Minibinder mutants against an HPt domain protein

The target is an HPt domain-containing protein from a Planctomycetota bacterium.

Target sequence: MTPLASGHPSEELRMNWSPETLAKPDTSTLEEIFDLKDEGDKEVLRELYQQLLEDGPLHVGELVHAMQKGELDEVDRISHRLKSSFGNLGFVAASALCNEIMRSARAGELDEAEEFVQHLEEAGEALVRGIATFLTTL

Starting binder: DPEEAEERLERQLEQILDVLEFLEDQLEELEEEEAEEGGGGERRRRWRSLFFRVINRAMKRLKEALKELEEEERRR

A model of the two together, with the target as the first chain:
Amino acid sequence: MTPLASGHPSEELRMNWSPETLAKPDTSTLEEIFDLKDEGDKEVLRELYQQLLEDGPLHVGELVHAMQKGELDEVDRISHRLKSSFGNLGFVAASALCNEIMRSARAGELDEAEEFVQHLEEAGEALVRGIATFLTTL
Amino acid sequence: DPEEAEERLERQLEQILDVLEFLEDQLEELEEEEAEEGGGGERRRRWRSLFFRVINRAMKRLKEALKELEEEERRR
């Protein structure tokens, strides 16, 4: 008999970590700081999104590498940076996934951390497309 | 309502600080990469220009929020 209730995350909302969900922008978060009808604010956002497109894949690659080596301090550091990047630029689900990577790495939960990192890695192309697509609407 | 205006100001302050920390972290990483690669200053200058524009816009929004709070307190 295997106890199903032990360690079961029944009270946690099950997050949809699909590439489609992760790559969905949330404009309501952006509008708390930026005015999306202001050309100056849109120029700032375009520059920030362009930088994310250039640096984001590199940081995800570093995260995957650190996870493969079991370097949990590096996993924590890189995921914290990605959480901030995605969160401040309106990719709320991707930011939440990075937060789960951070939390699991800090707890020493290698199997959970690896699973979350795999979800982020699998979403990489969709995230690039989602960010690039949103950038064209600015 | 002055309490609501104060809460809006506090939220805007927290969000602005989060954005500035994000930009500072991005600039710090860029500076570390330039030191390793010996790269030119053009990217650093672009990021500093971006950083100052974000700061200036954030300051404008904070001044507007503070002005709103002061007006709500006077109506009390």
């Amino acid at each position: 008999m295997t106890p199903l209730a032990s360690g079961h995350p029944s009270e946690e909302l099950r997050m949809n970590w699909s590439p489609e969900t992760l790559a969905k922008p949330d404009t309501s978060t952006l509008e708390e700081i930026f005015d999306l009808k202001d050309e100056g604010d849109k120029e700032v956002l375009r520059e920030l999104y362009q930088q994310l497109l250039e640096d984001g894949p590199l940081h995800v690659g570093e995260l995957v590498h650190a996870m493969q080596k079991g370097e949990l301090d590096e996993v924590d550091r890189i995921s914290h940076r990605l959480k901030s990047s995605f969160g401040n630029l309106g990719f709320v689900a991707a930011s939440a996934l990075c937060n789960e990577i951070m939390r699991s790495a800090r707890a020493g939960e290698l199997d959970e951390a690896e699973e979350f990192v795999q979800h982020l890695e699998e979403a990489g192309e969709a995230l690039v497309r989602g960010i690039a697509t949103f950038l064209t609407t600015l | 309502d002055p309490e609501e205006a104060e809460e809006r100001l506090e939220r805007q302050l927290e969000q602005i600080l989060d954005v500035l920390e994000f930009l500072e972290d991005q600039l710090e990483e860029l500076e570390e990469e330039e030191a390793e690669e010996g790269g030119g200053g053009e990217r650093r200058r672009r990021w500093r220009s971006l950083f100052f524009r974000v700061i200036n816009r954030a300051m404008k929004r904070l001044k507007e929020a503070l002005k709103e709070l002061e007006e709500e307190e006077r109506r009390r």

All structures and binding outcomes here are computational predictions, and none has been measured.

The mutant V19F+F22H is predicted to be advantageous and becomes the working design. The starting binder has no reliable placement on the target. Now Phe19, on the binder's first helix, lies against target Ile33, Phe34, Leu48 and Asn88, while His22 meets target Ser84 and hydrogen-bonds to Ser85. A ring on this largely hydrophobic patch and a polar group by the serines could both help.

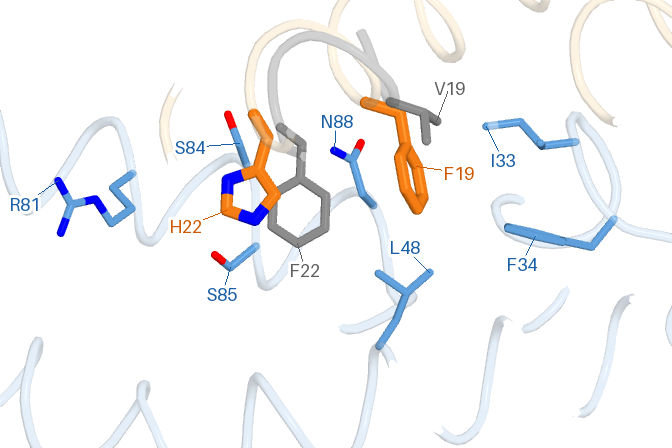
V19F+F22H near target Ile33, Phe34, Leu48, Ser85 and Asn88, with old side chains gray, new ones orange and target residues blue. The close-ups each come from a single predicted structure, whose polar contacts are dashed; a bond that most other predictions lack is treated as absent in the text.

R46V+R57Q leaves predicted binding about the same and is not kept. On the binder's second helix, position 46 only grazes target Gln51 either way. Gln57 replaces a salt bridge to target Asp41 with a hydrogen bond, so the charge there seems dispensable.

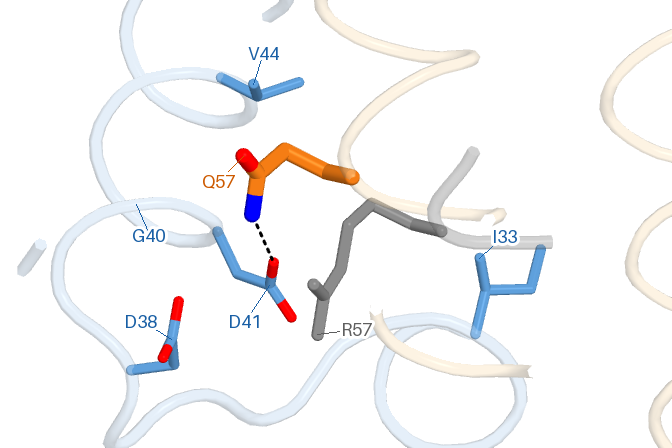
R57Q with target Ile33, Asp41 and Val44.

With Q15Y+D18A, predicted binding is stronger, and both mutations are kept. Binder Gln15 rested on target Glu32, and the broader tyrosine also covers Thr29. Position 18 hardly reaches target Asn88 before or after, though dropping an acid may suit this acidic target.

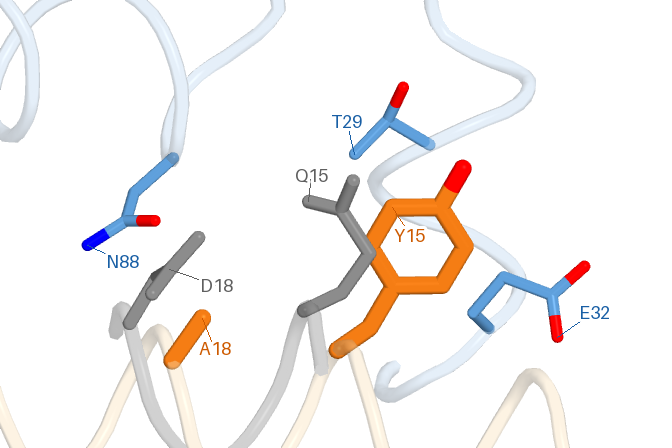
Q15Y+D18A with target Thr29, Glu32 and Asn88.

H22W is favored by the calculation and joins the working design. Tryptophan retains histidine's contacts with target Ser84 and Ser85, including the hydrogen bond, and extends to Leu48, Asn88 and Leu89. The larger ring probably buries more hydrophobic surface while still offering a polar NH.

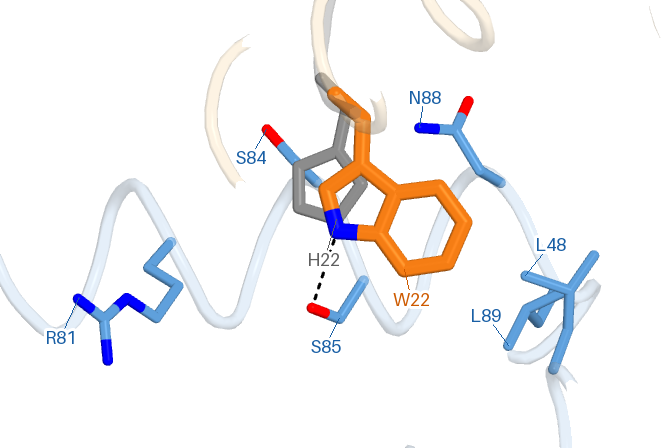
H22W among target Leu48, Ser84, Ser85, Asn88 and Leu89.

The predicted effect of Q12R+R61E is negative, and the pair is dropped. Binder Arg12 still touches target Glu32 but lacks glutamine's hydrogen bond to its backbone. Glu61 stays against target Ile33, loses arginine's bond to the Glu31 backbone, and brings negative charge toward an acidic region. Either change could be responsible.

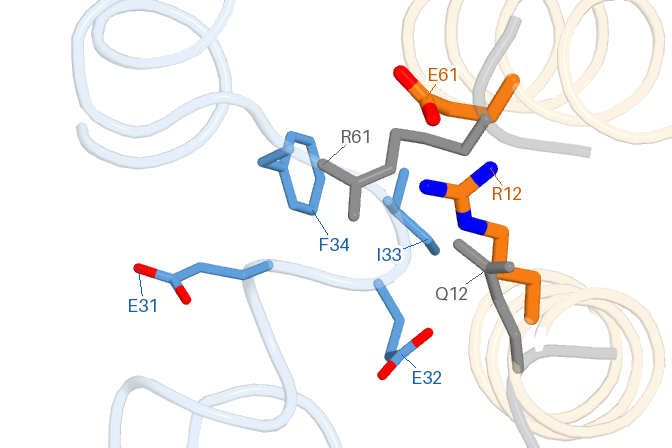
Q12R+R61E with target Glu31, Glu32 and Ile33.

L50R+R53Q is inferior by the score and is set aside. Binder Arg50 gains a salt bridge to target Glu47 and a hydrogen bond to Gln51, but gives up leucine's contact with Leu48. Gln53 still touches target Val44 but loses the salt bridges to Glu43 and Glu47. The new polar contacts apparently fail to cover these losses.

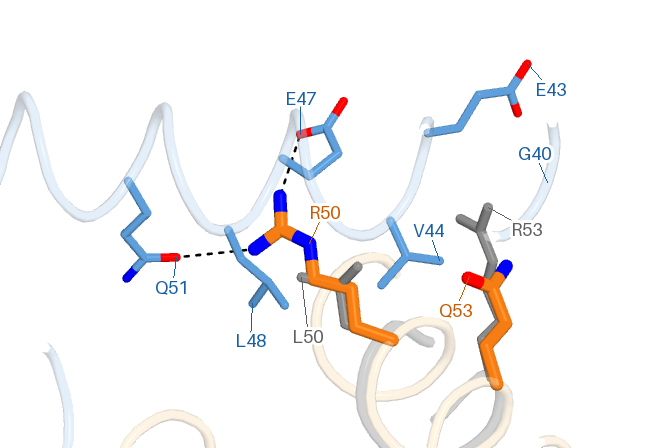
L50R+R53Q with target Glu43, Val44, Glu47, Leu48 and Gln51.

I16Y+R57H is predicted to be severely damaging and is discarded. Binder Tyr16 keeps contact with target Ile33 and adds a hydrogen bond to its backbone, a bond Arg57 made before. His57 hydrogen-bonds to target Asp41 but loses the salt bridge and contact with Ile33 and Phe34. Binder Phe19 also leaves target Leu48. Since Gln57 was tolerated, disturbed packing is a likelier cause than lost charge alone.

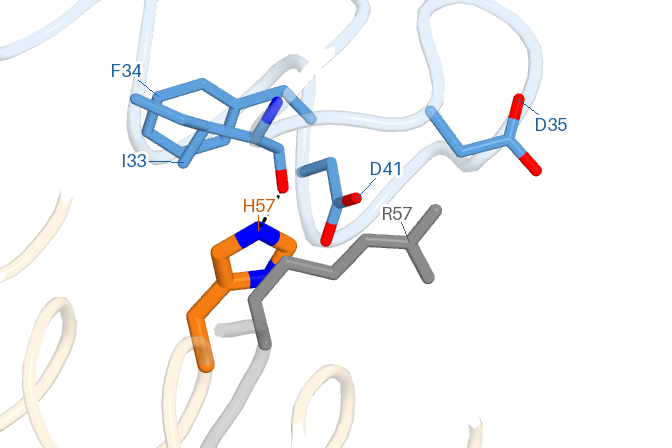
R57H with target Ile33, Phe34 and Asp41.

Q12R+Q26E is superior by the score and is carried forward. This time binder Arg12 keeps the backbone hydrogen bond to target Glu32 and adds a salt bridge. Binder Gln26 scarcely reached target Arg81, whereas Glu26 lies against it and pairs with its charge. Q12R has now appeared with opposite outcomes, so its accompanying mutation seems to matter.

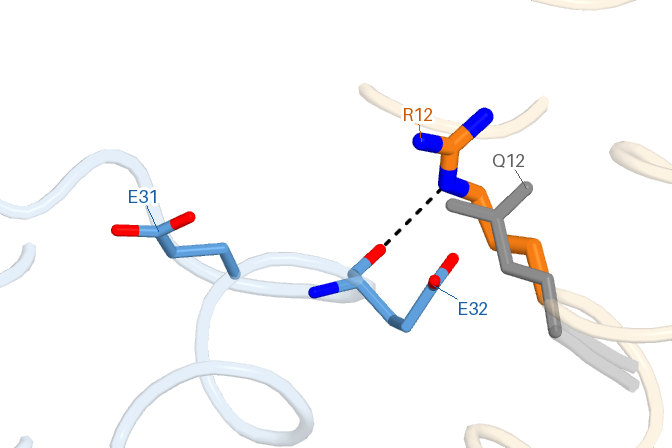
Q12R with target Glu31 and Glu32.

For E26G+L50M, predicted binding is much weaker, and the working design stands. Glycine removes the binder side chain that paired with target Arg81 and may also destabilize the helix. Met50 keeps leucine's contacts with target Glu47 and Leu48 and adds Gln51. The contacts point toward position 26, although neither mutation is tested alone.

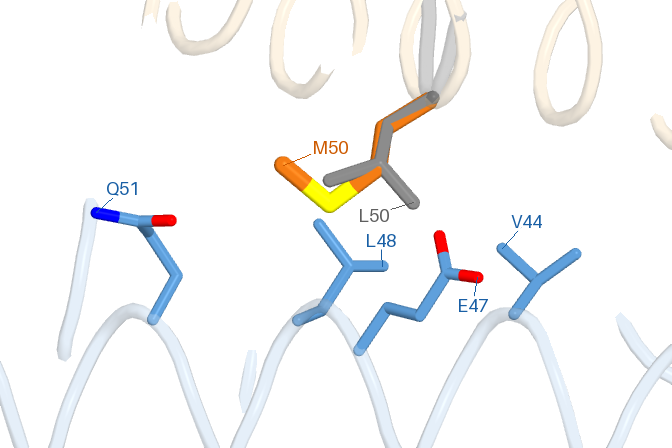
L50M with target Glu47, Leu48 and Gln51.

Y15H+I16A+E29Y+W47Y is predicted to be tolerated, without a gain, and is not adopted. Binder His15 loses contact with target Thr29 and Asn88, and Ala16 nearly leaves target Ile33. Binder Tyr29 trades a salt bridge to target Arg77 for packing against it, while Tyr47 touches target Gln51 without tryptophan's hydrogen bond. Binder Ala18 gains a backbone hydrogen bond to target Asn88, but the contacts do not clearly explain why the losses cost so little.

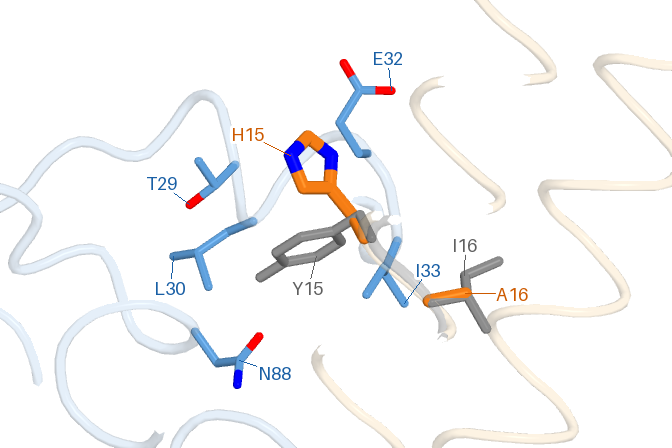
Y15H+I16A with target Thr29, Glu32, Ile33 and Asn88.

The calculation is indifferent to R12H+R46G, so neither mutation is retained. Binder His12 keeps the backbone hydrogen bond to target Glu32 and swaps the salt bridge for another hydrogen bond. Binder Arg46 only brushed target Gln51 and Glu54, which may be why glycine costs little.

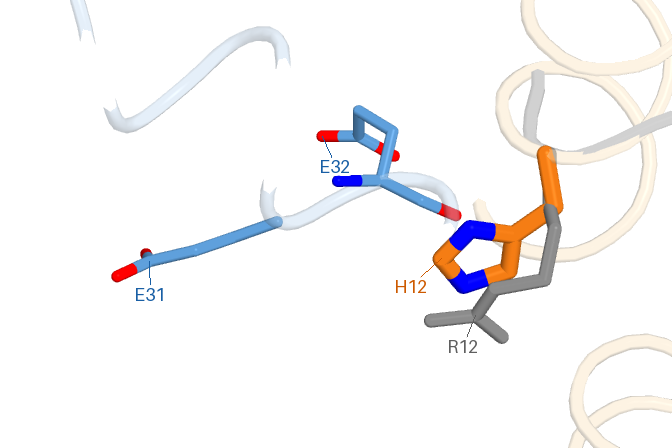
R12H with target Glu31 and Glu32.

I16L+W47K+R57F+E70A has a positive predicted effect and becomes the working design. Binder Leu16 maintains contact with target Ile33. Lys47 exchanges a hydrogen bond to target Gln51 for a salt bridge to Asp55, though it approaches the like-charged Arg81. Phe57 gives up the salt bridge to target Asp41 and lies against that residue and Phe34. Position 70 stays clear of the target. The aromatic contact and new charge pair are plausible contributors, but cannot be separated.

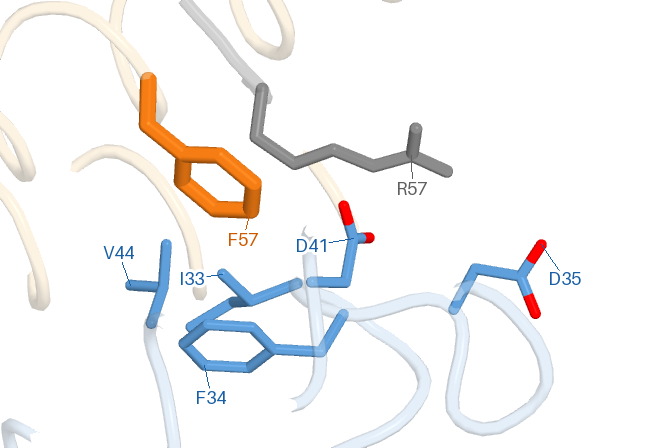
R57F with target Ile33, Phe34, Asp41 and Val44.

W22M+R43H is strongly disfavored by the calculation and is rejected. Binder Met22 still reaches target Ser84 and Asn88 but loses Leu89 and the hydrogen bond to Ser85. His43, shorter and mostly neutral, loses arginine's salt bridges to target Glu54 and Asp55. Contacts from binder Leu16, Phe19 and Glu26 also lapse, suggesting a wider loosening.

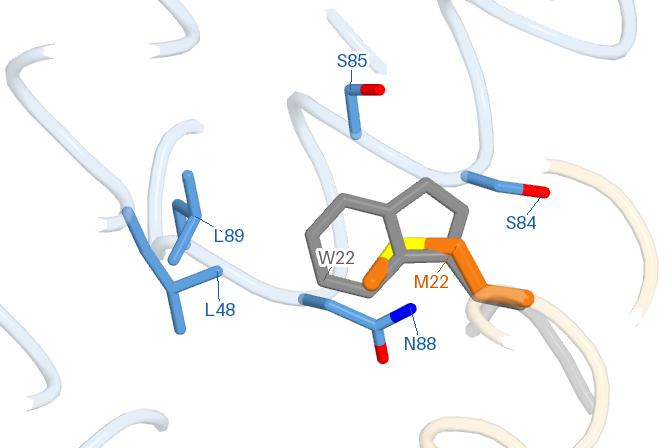
W22M with target Leu48, Ser84, Ser85, Asn88 and Leu89.

V54F makes predicted binding far weaker and is not kept. Binder Val54 sits against target Val44 and Leu48, while phenylalanine leaves both and touches Phe34. Farther off, binder Glu26 and Glu33 lose contacts with target Arg81. The ring is probably too bulky for this spot and shifts the binder.

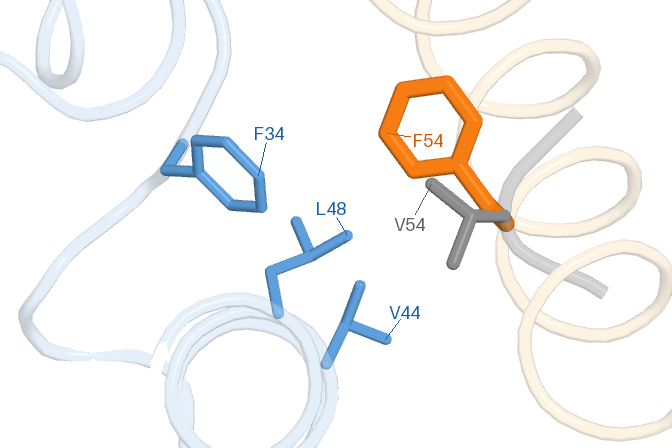
V54F with target Phe34, Val44 and Leu48.

The calculation favors M59K+R61K, and both mutations are adopted. Binder position 59 has no consistent target contact either way, and Lys61 preserves arginine's salt bridge to target Asp41. Binder Phe57 gains contact with target Val44, while Glu26 nears the like-charged Asp55. Extra positive charge may help, but the contacts offer no clear explanation.

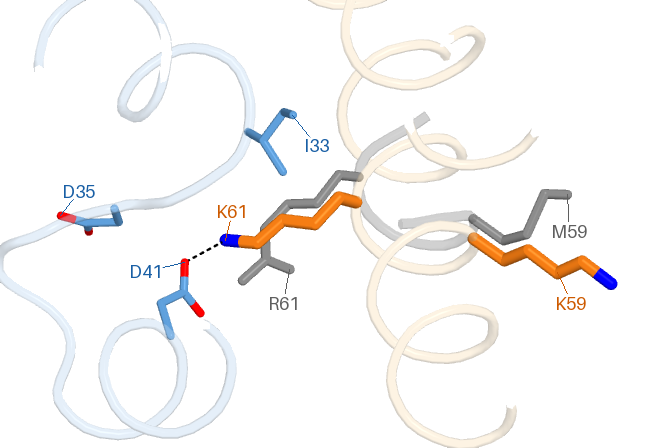
M59K+R61K in a close-up with target Ile33, Asp35 and Asp41.

R12K+L50M is predicted to be damaging and is dropped. Binder Lys12 loses the hydrogen bond to the target Glu32 backbone and hardly touches that residue, whereas Met50 matches leucine's contacts with target Glu47 and Gln51. Both disfavored mutants at position 12 lack this bond, which hints that it matters, though each carries another mutation.

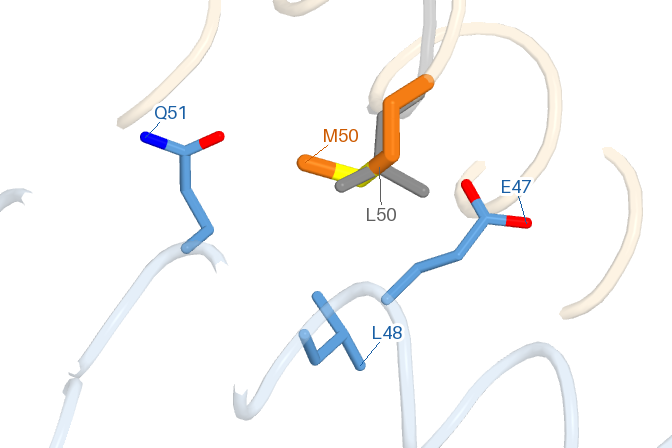
L50M with target Glu47, Leu48 and Gln51.

The best design overall is the one completed by M59K+R61K. It has a confidently modelled interface and far stronger predicted binding than the start.

Final binder: DPEEAEERLERRLEYLLAFLEWLEDELEELEEEEAEEGGGGERRRRKRSLFFRVINFAKKKLKEALKELAEEERRR

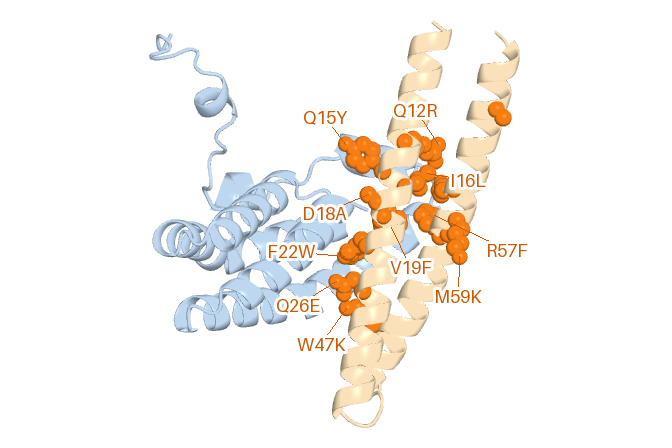
The final complex, with the target pale blue, the binder pale orange and side chains that differ from the start as orange spheres.

The predictions favor a hydrophobic center ringed by matched charges. Binder position 19 suits phenylalanine, against target Ile33, Phe34, Leu48 and Asn88. Position 22 suits tryptophan, spanning target Leu48, Ser85 and Leu89, a preference supported by a single mutation. Position 54 favors compact valine against target Val44 and Leu48. Binder Tyr15, Leu16, Leu50, Phe51 and Phe57 extend the packing, though positions 15, 16 and 57 show some latitude.

Around this center, the favored design places binder Glu26, Glu29 and Glu33 opposite target Arg77 and Arg81. Positive binder residues face the target's acids: Arg43 and Lys47 at Asp55, Arg43 also at Glu54, Arg53 at Glu47, and Lys61 at Asp41. Binder position 12 appears to need a side chain that hydrogen-bonds to the target Glu32 backbone.

The clearest thing to avoid is a bulky ring at binder position 54. On weaker evidence from paired mutations, the predictions also disfavor replacing Trp22 with methionine, removing the charges at 26, 43 or 53, placing an acid at 61, replacing Leu50, and combining Tyr16 with His57.